A nanobody against an Rv0428c-like SH3 domain

An arginine on a β-strand, flanked by valines, offered a charged group amid the largely nonpolar side chains of this site. The target was a histone acetyltransferase Rv0428c-like SH3 domain-containing protein from Micromonosporaceae, possibly just one domain of it. All structures and binding outcomes here were computed, and none was tested by experiment.

Target sequence: MLGPQDVGHRVVVRRVVGVRDNRPLLTDALGTLTSITPTDLTIRTEAGQLTIARRSVVAAKRVPPPPQRRPGRG

Starting nanobody: QVQLVETGGGLVQAGGSLRLSCAASGRNARLILSAWFRQAPGTEREFVALISRNGNTFYADSVKGRFVISRDNDKNMAYLQMNSLKSEDTAIYYCGAHDNWSFSLDDRYIDIPYWGQGTQVTVSS

Here is the predicted structure of the unmutated complex.
């Protein structure tokens, strides 16, 4: 479970994003935790800022820094 | 290596109540998510409810306000309280669970890997 101590750290958040074809749809979101409130998490992902409702979260944790990517990929 | 066993099914009159239980056992039976699905004859298995380890819940629209999912993390139990039962709730109810997780770096949907054998719920009019 994430708290204020996790702000600034890389995290993964597994959440329910909907229900389709009679099953829950769960996805992981990966990025740097930028803020946390009683109702929301905000993470900075490669695709931009993502705000996640805390009530949608099924699991979250800190993760290690990303593996090195090839330098110079623009 | 998680085994799930559902109990509490049976025959109940419409308008009545029933409580299902799902017991988890085996190595690392620490569940991050527990869920209930159901399947009536001639239909696909459908989502009923889920609960995360920290208590967040989601319900199918057909059961909102009538069913309540809960869990007891110390006992590795999940429960489904079914109230105001209707004949269309007749089905085999299955418990599903996720016992840990590795994260994904993309938007792919995540399957529920463990399932019980099911318990029959029959609602008579």
């Amino acid at each position: 479970m994430l708290g204020p101590q996790d702000v600034g750290h890389r995290v993964v958040v597994r959440r329910v994003v909907g229900v389709r074809d009679n099953r829950p749809l769960l996805t992981d979101a990966l990025g740097t935790l930028t803020s946390i409130t009683p109702t929301d998490l905000t993470i900075r992902t490669e695709a931009g800022q993502l705000t996640i409702a805390r009530r949608s979260v099924v699991a979250a944790k800190r993760v290690p820094p990303p593996p090195q990517r090839r330098p110079g990929r623009g | 290596q998680v085994q799930l066993v559902e109990t509490g099914g049976g025959l109940v009159q419409a308008g009545g109540s029933l409580r299902l239980s799902c017991a988890a056992s085996g190595r690392n039976a620490r569940l991050i998510l527990s869920a209930w699905f159901r399947q009536a004859p001639g239909t696909e298995r459908e989502f009923v409810a889920l609960i995360s380890r920290n208590g967040n819940t989601f319900y199918a629209d057909s059961v909102k306000g009538r069913f309540v999912i809960s869990r007891d993390n110390d006992k590795n139990m999940a429960y489904l309280q079914m109230n105001s039962l209707k004949s269309e709730d007749t089905a085999i109810y299955y418990c599903g669970a996720h016992d840990n997780w590795s994260f994904s770096l993309d938007d792919r949907y995540i399957d529920i890997p463990y399932w019980g054998q099911g318990t029959q719920v029959t609602v008579s009019s």

Numbering runs sequentially along each chain, without an antibody scheme. The binder's CDR3 lay along that arginine, R14, and the target's L25–D28 strand, while CDR2 faced target V16 and R54–V58. Each variant was compared with the baseline, the best design up to that point.

The first variant was L33F/D107A. Binder L33, in CDR1, rested on target V58, and D107, in CDR3, grazed target T27. Predicted affinity was essentially unchanged, and neither substitution was kept. The phenylalanine still met V58 and the alanine made only glancing contacts, while gains elsewhere may have been offset by lost packing on target V16 and P24.

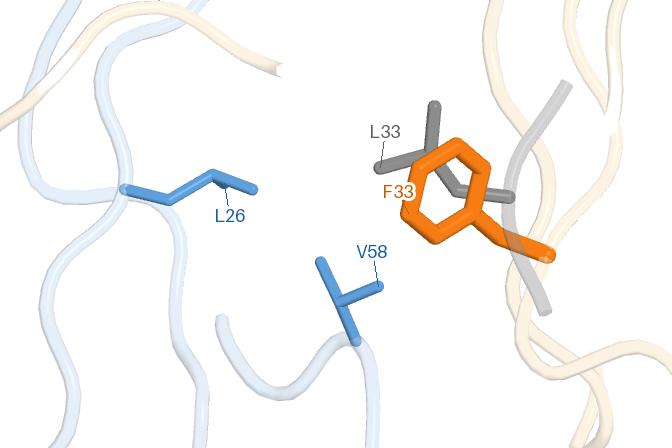
L33F beside target L26 and V58, with the old side chain gray, the new one orange and target residues blue. Dashes in these pictures mark polar contacts in a single prediction; the text goes by what most predictions agree on, which may be fewer bonds.

D107E/I110F lengthened the same aspartate and replaced an isoleucine that touched target R14, L26 and T27 and shared a backbone hydrogen bond with L26. Predicted affinity stayed about level, so the baseline stood. The glutamate found no steady partner, and the ring packed on R14 and L26 without the backbone bond, apparently adding no net benefit.

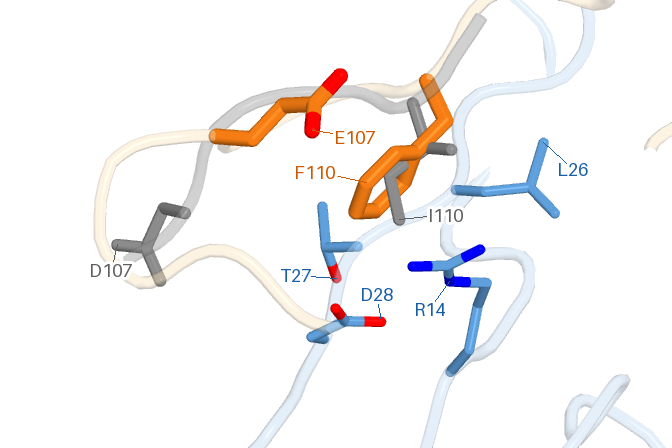
D107E/I110F with target R14, L26, T27 and D28.

D107P/Y109P/I110L altered those two positions along with binder Y109, which lay against target L25 and T27. Predicted affinity increased, and this became the baseline. P107 packed on target V17, and P109 on R23 and L25. L110 touched target P24 and L26 and hydrogen-bonded through its backbone to R23 and P24. Binder residues 104, 105 and 108 also gained backbone bonds to the L26–D28 stretch. The prolines may have stiffened the loop in a shape suited to that strand, although no substitution could be credited alone.

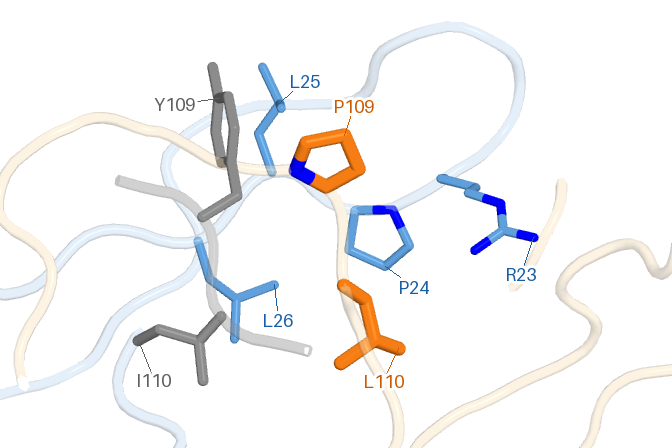
Y109P/I110L with target R23, P24, L25 and L26, the old binder laid onto the new pose.

In S52L/F103I/S104R, the original binder residues touched target V58, V12 and D28, respectively, with S104 bonding through its backbone. Predicted affinity fell sharply, and the variant was dropped. No reliable pose emerged. An arginine might seem a natural partner for D28, but large side chains at either serine position could have crowded a close approach.

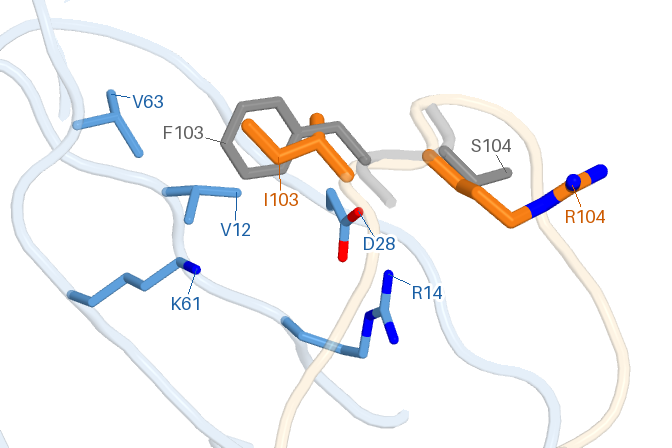
F103I/S104R with target V12, R14, D28, K61 and V63.

S52I/S104K replaced only the two serines, beside target V58 and D28. Again there was a large decrease in predicted affinity, with no dependable pose. Retaining binder F103 was therefore not enough, which pointed to bulk at 52, a long cation at 104, or both.

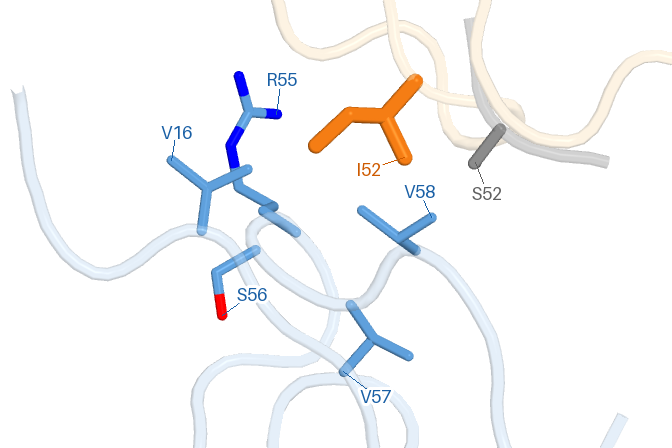
S52I with target V16, R55, S56, V57 and V58.

F103L/L105Y changed a CDR3 ring that packed on target V12 and a leucine whose backbone bonded to target T27. Predicted affinity rose, and both substitutions were carried forward. L103 kept V12 and added D28, while Y105 preserved the bond and covered target D28 and L30. Moving the aromatic bulk two residues along probably fitted this surface more closely.

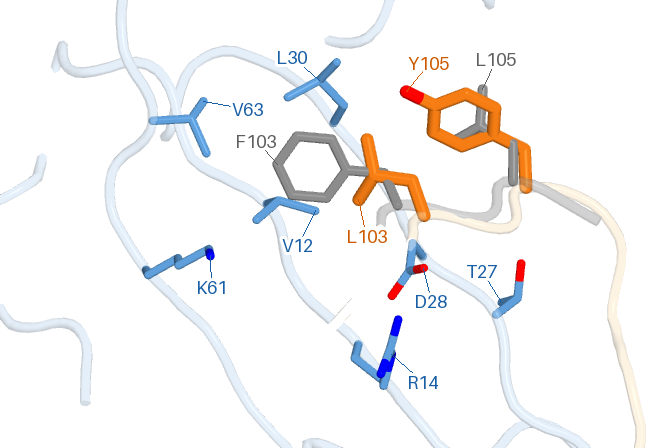
F103L/L105Y with target V12, R14, T27, D28, L30, K61 and V63.

Next came N54Y/S102P/L110N. Binder N54 touched target M1, the S102 backbone bonded to target R14, and L110 lay on target P24 and L26. Predicted affinity decreased steeply, and the binder could not be placed with confidence. Proline lacks a backbone NH and restricts the chain, and asparagine is a poor match for a nonpolar patch, but the causes could not be separated.

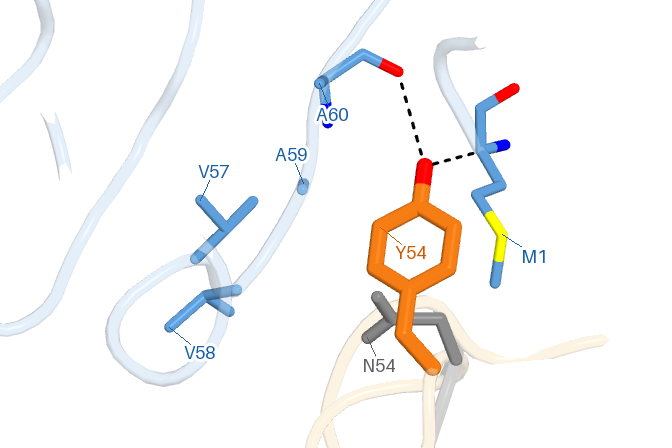
N54Y with target M1, V57, V58, A59 and A60.

H98L/W101G/L103I involved three CDR3 residues. H98 had no steady contact in this baseline, W101 spread over target V12, R14, A59, A60 and K61, and L103 met target V12 and D28. The result was a decrease in predicted affinity. L98 remained unengaged and I103 kept the leucine's partners, but G101 offered only a backbone bond to R14. Losing the broad indole surface was the likeliest cause.

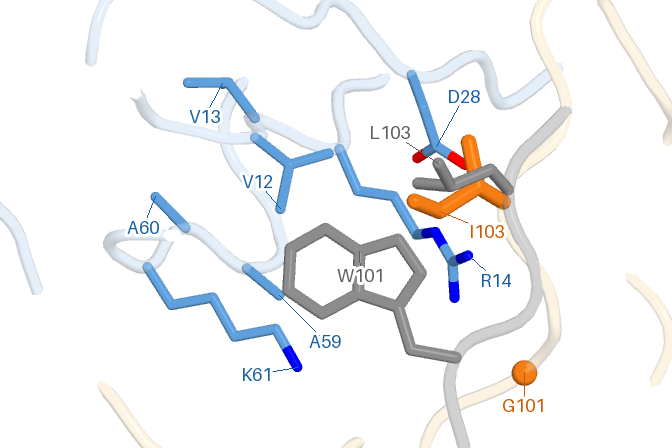
W101G/L103I with target V12, V13, R14, D28, A59, A60 and K61.

S102Y/P107N/I112Y replaced the serine bonded to target R14, the proline on target V17 and an isoleucine with no stable contact. Predicted affinity dropped far below the baseline, and no convincing pose was found. Two added rings and the loss of a proline's constraint may have disrupted CDR3.

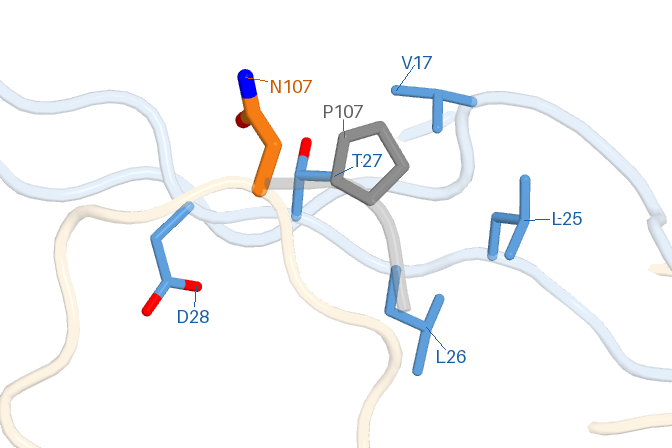
P107N with target V17, L25, L26, T27 and D28.

In F58K/Y105G/D106E, binder F58 had packed on target V16 and S56, Y105 had covered target D28 and L30, and D106 had only brushed target L26 and T27. A large loss of predicted affinity followed, leaving the pose uncertain. Removing two aromatic contacts and setting a charge near V16 plausibly cost too much packing.

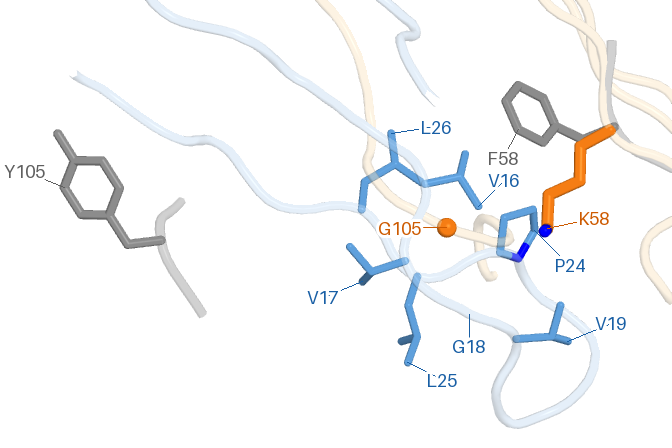
F58K/Y105G with target V16, V17, G18, V19, P24, L25 and L26, the variant laid onto the earlier design's pose.

L50M/S52A changed two CDR2 residues that touched target P24 and V58, respectively. Predicted affinity increased, making this the new baseline. Both kept their partners, while binder N54 exchanged its contact with target M1 for a hydrogen bond to the target's V57 backbone. A flexible methionine and a small nonpolar alanine may have let CDR2 settle closer, consistent with limited room at 52.

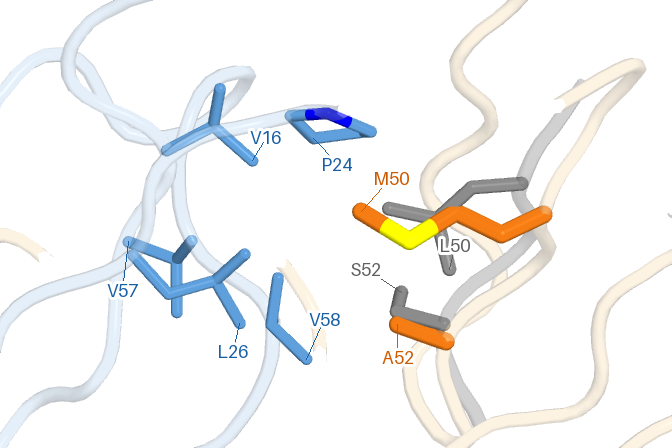
L50M/S52A with target V16, P24, L26, V57 and V58.

S104D/D106R altered the serine whose backbone now bonded to target T27 and D28, and the aspartate that skimmed target L26 and T27. Predicted affinity decreased, and the pair was discarded. D104 lost one bond to D28, and R106 stayed peripheral. The contacts explained little, though an added cation might have been unwelcome on this arginine-rich target.

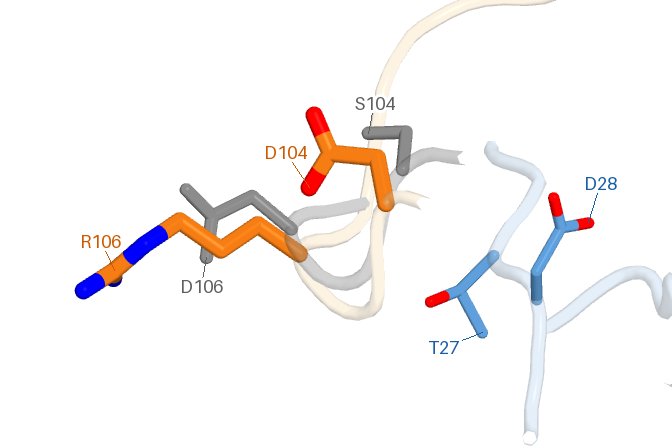
S104D/D106R with target T27 and D28.

M50L/W101G restored the leucine at the position facing target P24 and removed the tryptophan covering target V12, R14 and A59–K61. The variant had lower predicted affinity than the baseline. L50 packed on target V16 and P24, G101 made no lasting contact, and the pose shifted, bringing CDR1 toward R14 while binder S104 lost backbone bonds. This second decrease involving W101G suggested that the indole anchored the loop, although it was never changed alone.

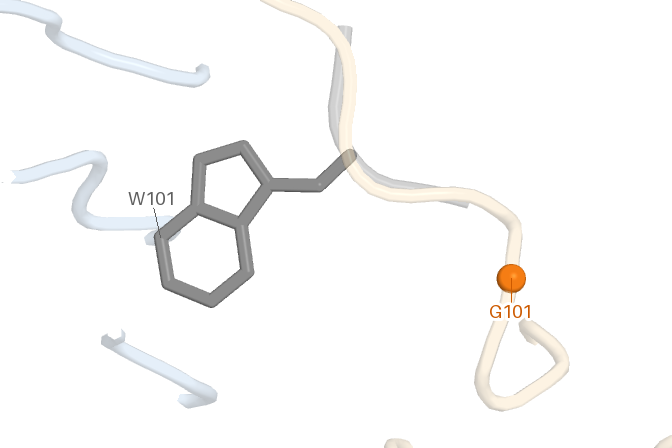
W101G with the old binder laid onto the new pose and no target residue near enough to draw.

S104D/Y105L replaced the serine bonded to target T27 and D28 and the tyrosine lying on D28 and L30. Predicted affinity hardly moved, and the baseline was retained. Both positions still made backbone bonds, and although L105 missed L30, binder W101 gained a hydrogen bond to D28. Aspartate at 104 thus seemed tolerable, casting more suspicion on D106R in the earlier pair.

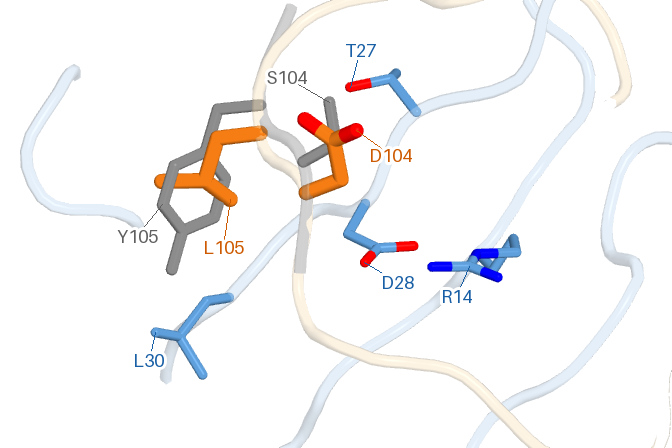
S104D/Y105L with target R14, T27, D28 and L30.

S102V/L110F changed the serine bonded to target R14 and the leucine engaging target R23, P24 and L26. Predicted affinity declined. V102 kept its backbone bond, and F110 kept the packing and the P24 bond but lost the bond to R23. That loss, or strain from a branched residue at 102, could have been responsible.

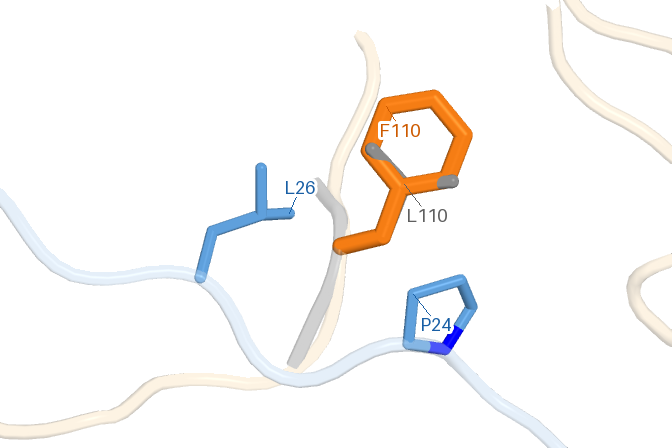
L110F with target P24 and L26.

S102P/L103I/D106R again replaced the serine at target R14, together with the leucine on target V12 and D28 and the marginal aspartate near target L26 and T27. Here too predicted affinity decreased. I103 and R106 had the same partners as their predecessors, but P102 only grazed D28, and both it and binder H98 were left without their bonds to R14. Weaker engagement of that arginine was a plausible reason.

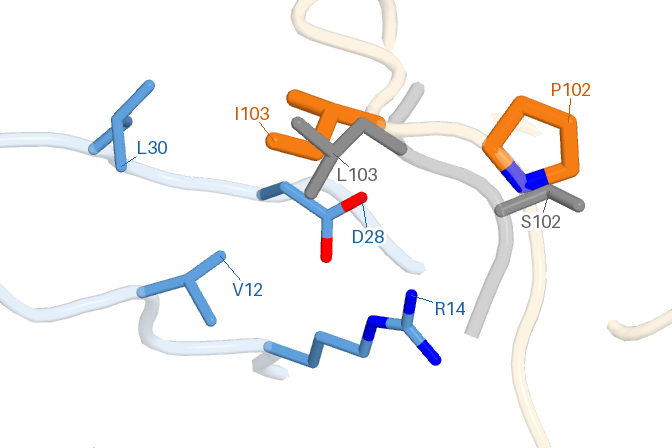
S102P/L103I with target V12, R14, D28 and L30.

The best design overall was the baseline established by L50M/S52A, carrying L50M/S52A/F103L/L105Y/D107P/Y109P/I110L. Its predicted affinity was far above that of the starting nanobody, although the modelled interface was only moderately confident.

Final nanobody: QVQLVETGGGLVQAGGSLRLSCAASGRNARLILSAWFRQAPGTEREFVAMIARNGNTFYADSVKGRFVISRDNDKNMAYLQMNSLKSEDTAIYYCGAHDNWSLSYDPRPLDIPYWGQGTQVTVSS

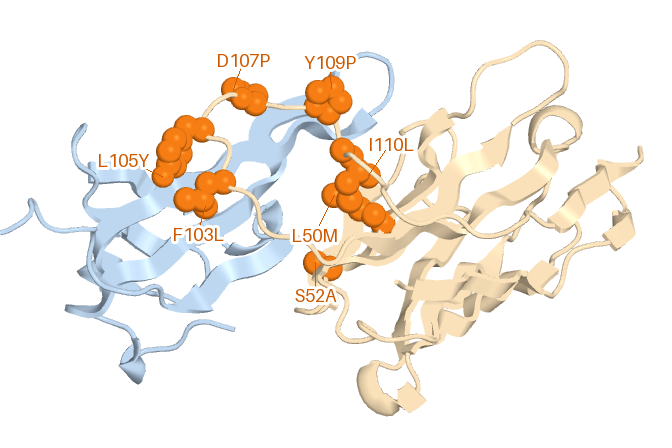
The whole final complex, with the target pale blue, the binder pale orange and side chains that differ from the start as orange spheres.

The predictions favored a CDR3 that gripped target R14 and followed the R23–D28 stretch with backbone hydrogen bonds. On the binder, that meant a broad aromatic at 101, serine at 102, leucine at 103 and a compact residue at 104. Tyrosine at 105 reached target L30, though leucine was tolerated alongside D104, and prolines at 107 and 109 with leucine at 110 suited the nonpolar surface of target V17 and P24–L26. In CDR2, the favored combination was methionine at 50, a small residue at 52, asparagines at 54 and 56 bonding to the target backbone, and an aromatic at 58 over target V16. Glycine at 101, proline or larger residues at 102, bulk at 52, long cations at 104 or 106, and polar replacements at 58 or 110 all appeared only in variants with lower predicted affinity. They looked best avoided, with the caution that each was tried only alongside other substitutions.